# Design review of a minibinder against a Pezizomycotina ADF-H domain

The starting design was a 63-residue minibinder built around two helices, and it had no reliably predicted position on its target, an ADF-H domain-containing protein from Pezizomycotina. The target sequence may represent just one domain of that protein.

Starting design: NYYDEYLYDYYEELWERMRRVRRENRANGGSEETQEALREATKAVRKQIREILLRKQAQQRLQ

Target: MVGFAVPSSEARLYTFSDETKTKLRKFRLGTSRAKDPQAVIYEIDKKTLEVRPVDDEVYNDVGSLSEELPDHAPRFILLSYPLTLDSGRLSVPYVMLYYLPITCNSEVKMLYAGAKELMRNTSEVNRIIEIDSPEDLDEIEDKLKEQ

Structure prediction before any mutation:
Amino acid sequence: MVGFAVPSSEARLYTFSDETKTKLRKFRLGTSRAKDPQAVIYEIDKKTLEVRPVDDEVYNDVGSLSEELPDHAPRFILLSYPLTLDSGRLSVPYVMLYYLPITCNSEVKMLYAGAKELMRNTSEVNRIIEIDSPEDLDEIEDKLKEQ
Amino acid sequence: NYYDEYLYDYYEELWERMRRVRRENRANGGSEETQEALREATKAVRKQIREILLRKQAQQRLQ
Repeated sequence: MVGFAVPSSEARLYTFSDETKTKLRKFRLGTSRAKDPQAVIYEIDKKTLEVRPVDDEVYNDVGSLSEELPDHAPRFILLSYPLTLDSGRLSVPYVMLYYLPITCNSEVKMLYAGAKELMRNTSEVNRIIEIDSPEDLDEIEDKLKEQ
Repeated sequence: NYYDEYLYDYYEELWERMRRVRRENRANGGSEETQEALREATKAVRKQIREILLRKQAQQRLQ
């Protein structure tokens, strides 16, 4: 089984605008100095296959982030979360939350699955946490500590 | 089912509009009472969307 192979004749052509790439780099470079959580939400345009932010908001608490997650569509969420580890050491994990609500249809799930690795590479995260409901964010610190 | 598709489109648009309204209310210094009311209304809309989507999934499995 080859979990990452995509036939070239069936590959979807996802794009990022130059503005979006700039926003991604700025976000990545800026989160290491933040004292509170920082999150941005990305979507795929179904017609153009463009990966883009859903708005210009940077969410700084998981409650407000949770309220913005729809039941009908997946999202890529980039999260930087300052965290005190069990050892007492301070850490600022930078992760992607791969949000796939159980109520979205298979076609849109496949759309996001096809872009997942490209989004990981473009946003320069090295860790993906899969979630399927906004309520999963209530346990985000536990999920971040599992590695 | 055309009725479910209509309702889905209606509530999805409403959810998106309410999301923008919550953002605008917060940005304009709106009261906490208003913000709470908007959150509860949004929760009700999400419940409607969730019920429609679950119904559609169940119908697809039976076909």

All structures here were predicted, and every binding outcome was computed from their interfaces rather than measured. Each variant was made from, and compared with, the best design so far, called the reference.

## E12S and W15F

As far as predicted binding went, changing E to S at position 12 and W to F at position 15 was detrimental. Both positions lay in the binder's first helix. Neither design could be placed reliably on the target, so contacts offered no explanation.

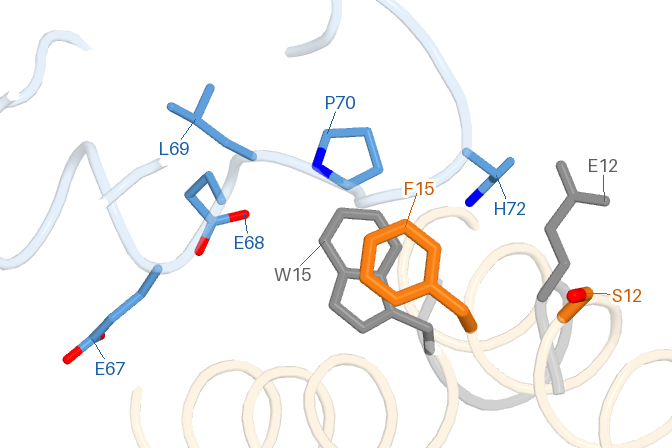
W15F and E12S near target E67, E68, L69, P70 and H72, with old side chains gray, new ones orange and target residues blue. Each close-up shows one of several predicted models, with close polar atoms joined by dashes; some don't hold up in repeat predictions, and the text doesn't count them.

## E5Q and R46K

Predicted binding improved after changing E to Q at position 5 and R to K at position 46, and this variant became the reference. The binder now adopted a defined position, with K46 on its second helix hydrogen bonding to the backbone of target L69. Binder Q5 made no consistent contact, so the lysine seemed the likelier contributor, although neither change was tested alone.

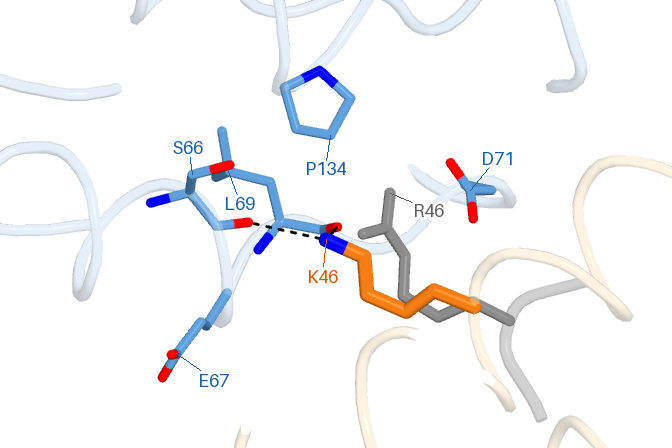
R46K near target S66, E67, L69, D71 and P134.

## R26E and R39E

Predicted affinity fell sharply with R to E at positions 26 and 39. In the reference, binder R26 grazed target E57, and binder R39 formed a salt bridge with target E67. The variant had no dependable placement, plausibly because both changes set an acid opposite another acid.

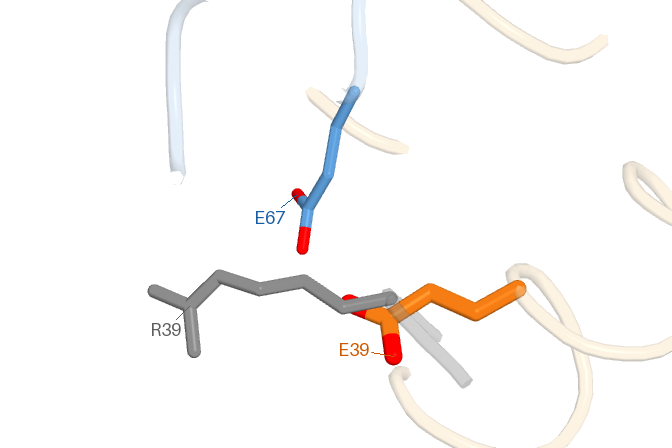
R39E near target E67.

## R39D and L53I

For modelled binding, R to D at position 39 with L to I at position 53 was detrimental. Binder R39 had paired with target E67, while binder L53 had rested against target D71, H72 and T103. The docking became uncertain. Charge repulsion or isoleucine's branching near the backbone could have been responsible.

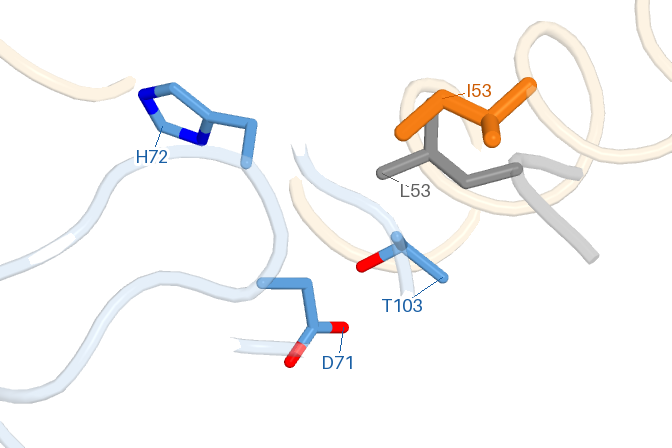
L53I near target D71, H72 and T103.

## Y8L and L53T

Predicted binding remained comparable after Y to L at position 8 and L to T at position 53, and neither was kept. Binder position 8 lost its packing against target H72, and the smaller T53 touched only target T103. Other second-helix contacts disappeared, while the first helix gained contacts with target E57, E67 and E68, perhaps in compensation.

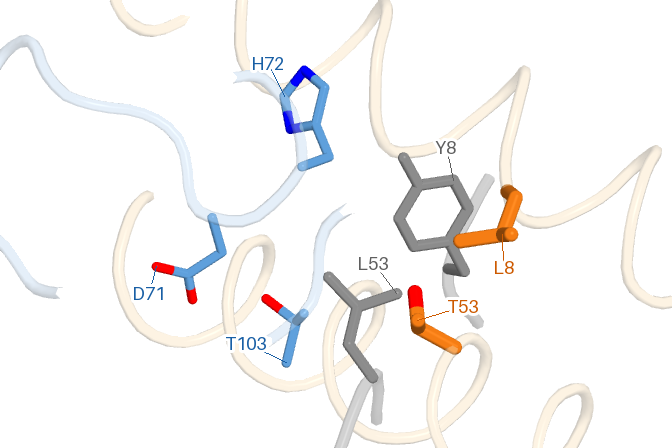
L53T and Y8L near target D71, H72 and T103.

## R23E

Predicted affinity went down with R to E at position 23. This first-helix arginine had lain against target D55, and without it the binder found no settled position. Repulsion between the new glutamate and target D55 and E57 was a likely cause.

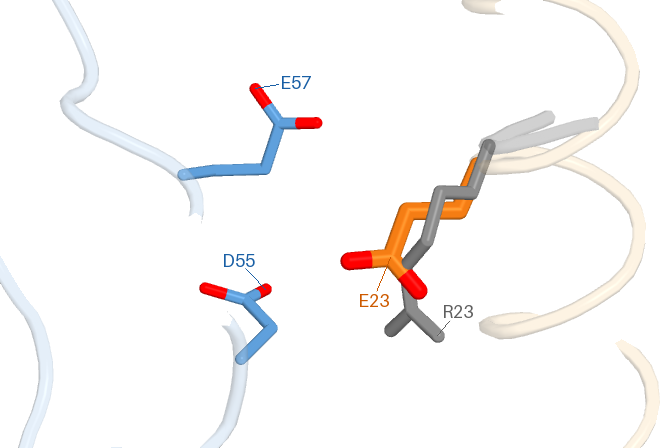
R23E near target D55 and E57.

## W15Y and K46R

Changing W to Y at position 15 and K to R at position 46 was detrimental to predicted binding. Binder W15 had covered target P70 and H72, and binder K46 had bonded to the backbone of target L69. No reliable arrangement remained, so the effects of the smaller ring and the bulkier cation could not be separated.

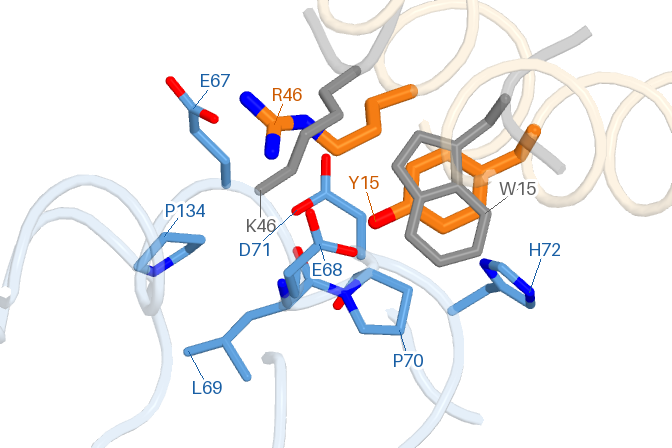
K46R and W15Y near target E67 through H72 and P134.

## R19L and I49A

Modelled binding deteriorated greatly after R to L at position 19 and I to A at position 49, and the placement became uncertain. Binder R19 had bridged to target D55 and packed against target E68, whereas binder I49 had only brushed target D71. Losing the charge looked more costly, though this was not isolated.

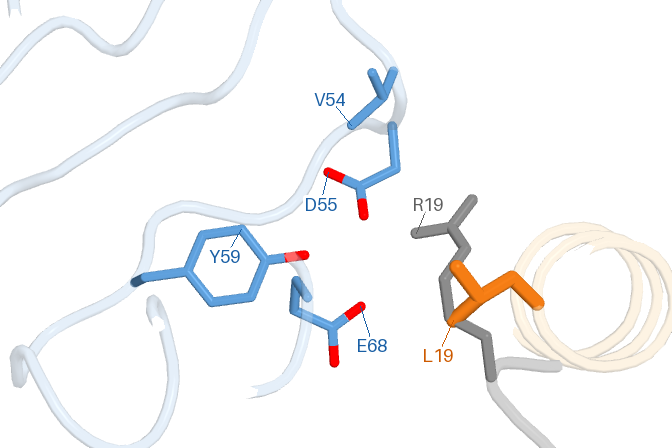
R19L near target V54, D55, Y59 and E68.

## R23K and Q59E

Predicted affinity rose sharply with R to K at position 23 and Q to E at position 59, and both entered the reference. Binder K23 kept the packing against target D55 and added a salt bridge to it. Further along the helix, binder Y8 gained a hydrogen bond to the backbone of target T103 and packing against C104 and N105. Binder E59, like the glutamine before it, made no lasting contact. The shorter lysine may have seated the helix better, but an indirect contribution from position 59 remained possible.

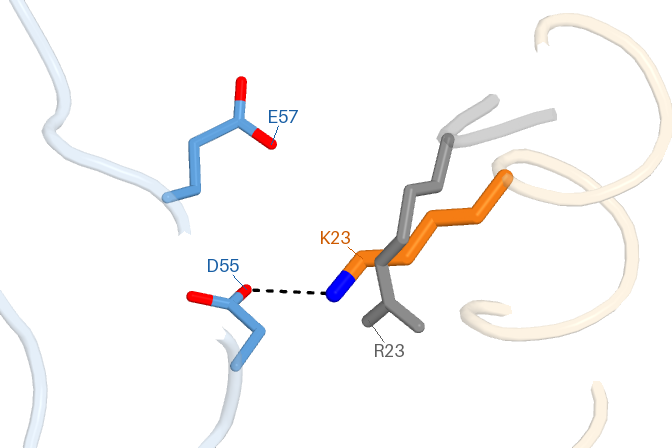
R23K near target D55 and E57.

## E12V and R19N

As far as predicted binding went, E to V at position 12 with R to N at position 19 was strongly detrimental. Binder V12 merely packed against target H72, where glutamate had hydrogen bonded to it and paired with target R75. Binder N19, short and neutral, gave up the salt bridges to target D55 and E68. The newly gained contacts of binder Y8 also vanished.

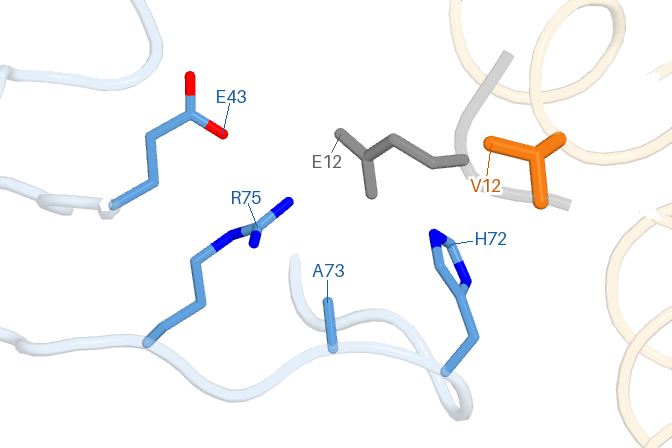
E12V near target E43, H72, A73 and R75.

## L53F

Computed binding deteriorated after L to F at position 53. Leucine had packed against target H72 and T103, while phenylalanine lay against T103 and C104. Binder Y8 lost its packing against target C104 and N105, suggesting that the larger ring competed for that surface. Binder D9 also lost its salt bridge to target K46.

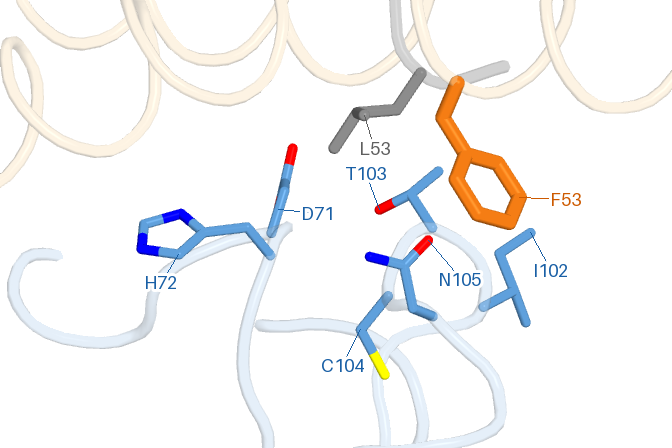
L53F near target D71, H72 and I102 through N105.

## R39K and L53T

Predicted affinity dropped steeply with R to K at position 39 and L to T at position 53. Binder K39 did not maintain the salt bridge to target E67, and binder T53 touched target T103 but no longer H72. Binder Y8 and D9 lost contacts too. Threonine had been tolerated earlier, which cast suspicion on lysine's shorter reach, although the surrounding sequence had differed.

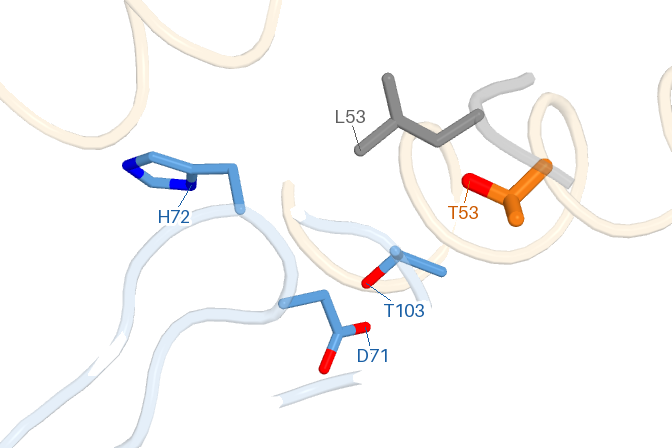
L53T near target D71, H72 and T103.

## D9Q and R50H

For modelled binding, D to Q at position 9 with R to H at position 50 was highly detrimental. Binder Q9 lost the salt bridge to target K46. Binder H50 hydrogen bonded to target D71 and touched T103, but lacked arginine's salt bridges to target D71 and E135. Removing charge pairs from both helices probably mattered, and binder Y8 also lost its hold on target T103 through N105.

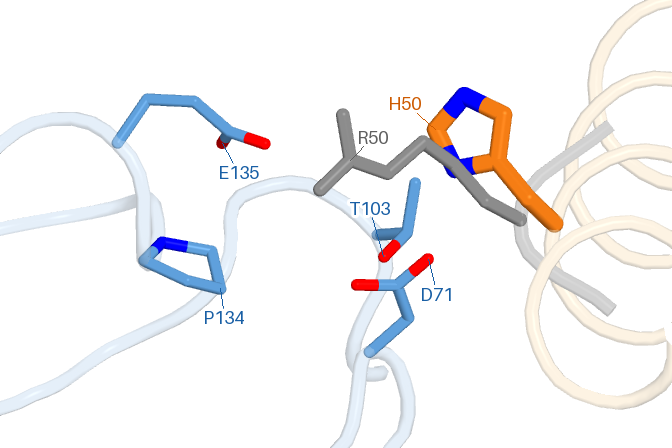
R50H near target D71, T103, P134 and E135.

## K46R and L53D

Predicted binding deteriorated severely after K to R at position 46 and L to D at position 53, leaving no trustworthy placement. Binder K46 had engaged target L69, P70 and D71, and binder L53 had covered target H72 and T103. Arginine may have fitted poorly, while aspartate put a negative charge near target D71.

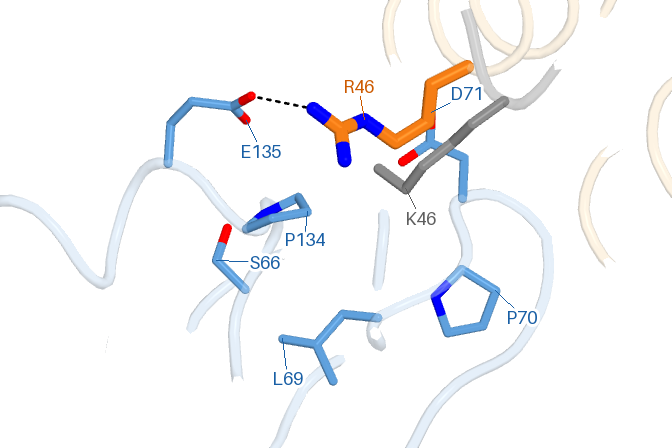
K46R near target S66, L69, P70, D71, P134 and E135.

## R19N and R50N

Predicted affinity went far down with R to N at positions 19 and 50. Binder R19 had paired with target D55 and E68, and binder R50 with target D71 and E135. Asparagine offered neither the charge nor the length, which probably explained why the binder no longer docked consistently.

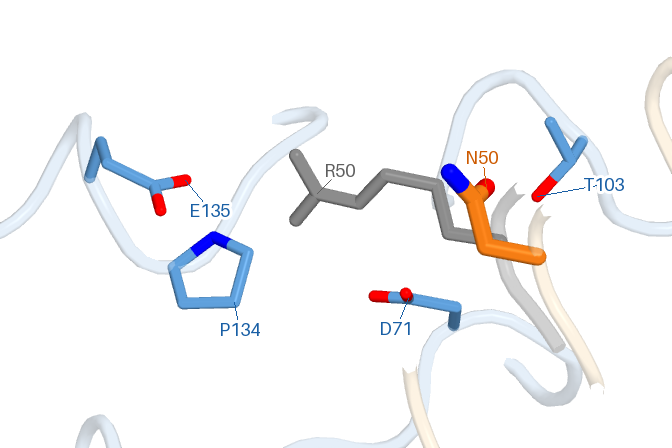
R50N near target D71, T103, P134 and E135.

## E12D

As far as predicted binding went, E to D at position 12 was beneficial, and it joined the reference. Glutamate had paired with target R75 but sat close to the like-charged target E43. Aspartate kept the hydrogen bond to target H72 and paired with target K46 instead, its shorter side chain apparently easing the repulsion. Binder R26 also gained a salt bridge to target E57.

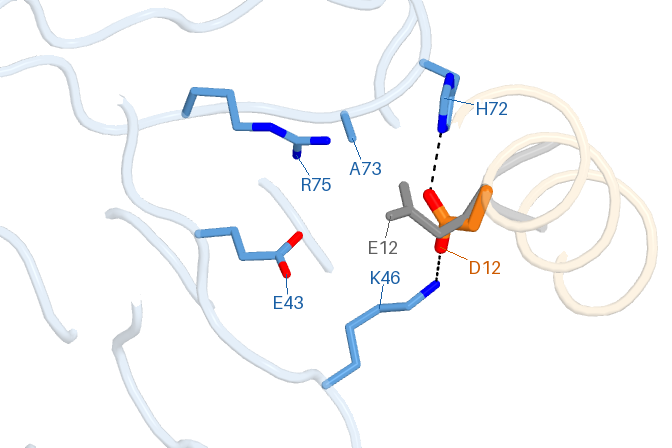
E12D near target E43, K46, H72, A73 and R75.

## N1D

Modelled binding remained comparable after N to D at position 1, and the reference was unchanged. Neither residue at the binder's nonhelical tip made regular contact with the target.

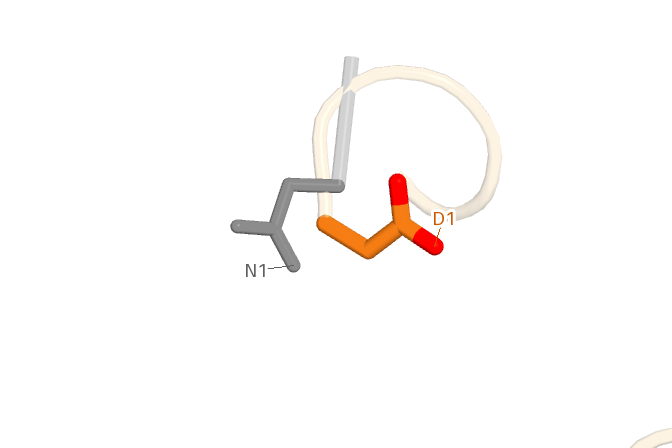
N1D, with no target residue near enough to be drawn.

## R22I

Predicted affinity stayed about the same with R to I at position 22, which was not kept. This first-helix position lost its salt bridge to target E68, but binder K23 picked up that partner, possibly cushioning the loss. Binder R19 also gave up its bridge to target D55.

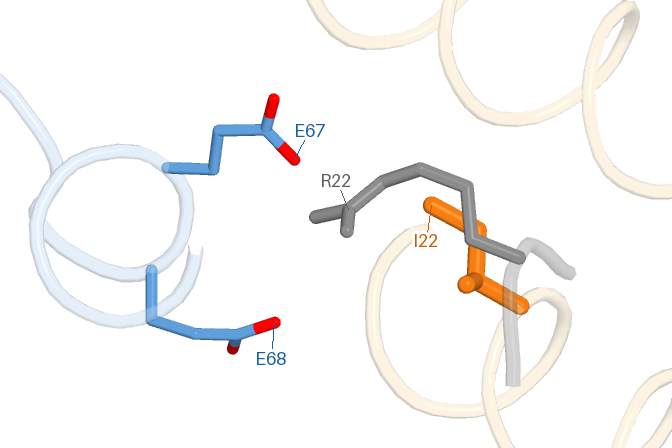
R22I near target E67 and E68.

## The design with E5Q, E12D, R23K, R46K and Q59E

The best design overall carried E to Q at position 5, E to D at position 12, R to K at positions 23 and 46, and Q to E at position 59. Its predicted binding was far better than the start's, and its interface was modelled with confidence.

Final design: NYYDQYLYDYYDELWERMRRVRKENRANGGSEETQEALREATKAVKKQIREILLRKQAEQRLQ

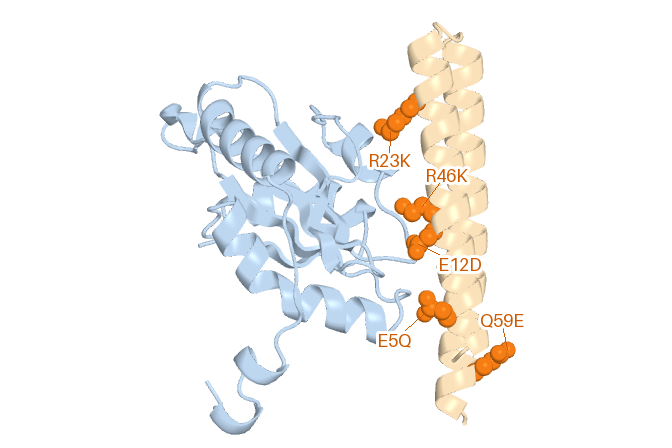
The final complex, with the target pale blue, the binder pale orange and side chains differing from the start as orange spheres.

## What the target wanted

The predictions favored positive side chains facing the target's acidic surface. Binder R19, K23 and R26 met the patch formed by target D55, E57 and E68, binder R39 reached target E67, and binder K46 and R50 lay against target D71. The better designs had lysine at positions 23 and 46 but arginine at 39, although these preferences came from paired changes. Acids suited binder positions 9 and 12, opposite target K46, and aspartate at 12 was the only gain traced to a single change.

Packing centered on target H72 and T103. The favored design used aromatic Y8, Y11 and W15 together with L53 and L54, while its Y8 and Q57 hydrogen bonded to the target backbone at T103 and I102, respectively.

The predictions argued most directly against glutamate at binder position 23 and phenylalanine at 53. Paired changes also cautioned against acids at 26, 39 or 53, loss of charge at 9, 12, 19 or 50, and smaller rings at 15. Positions 1 and 22 tolerated the changes tried.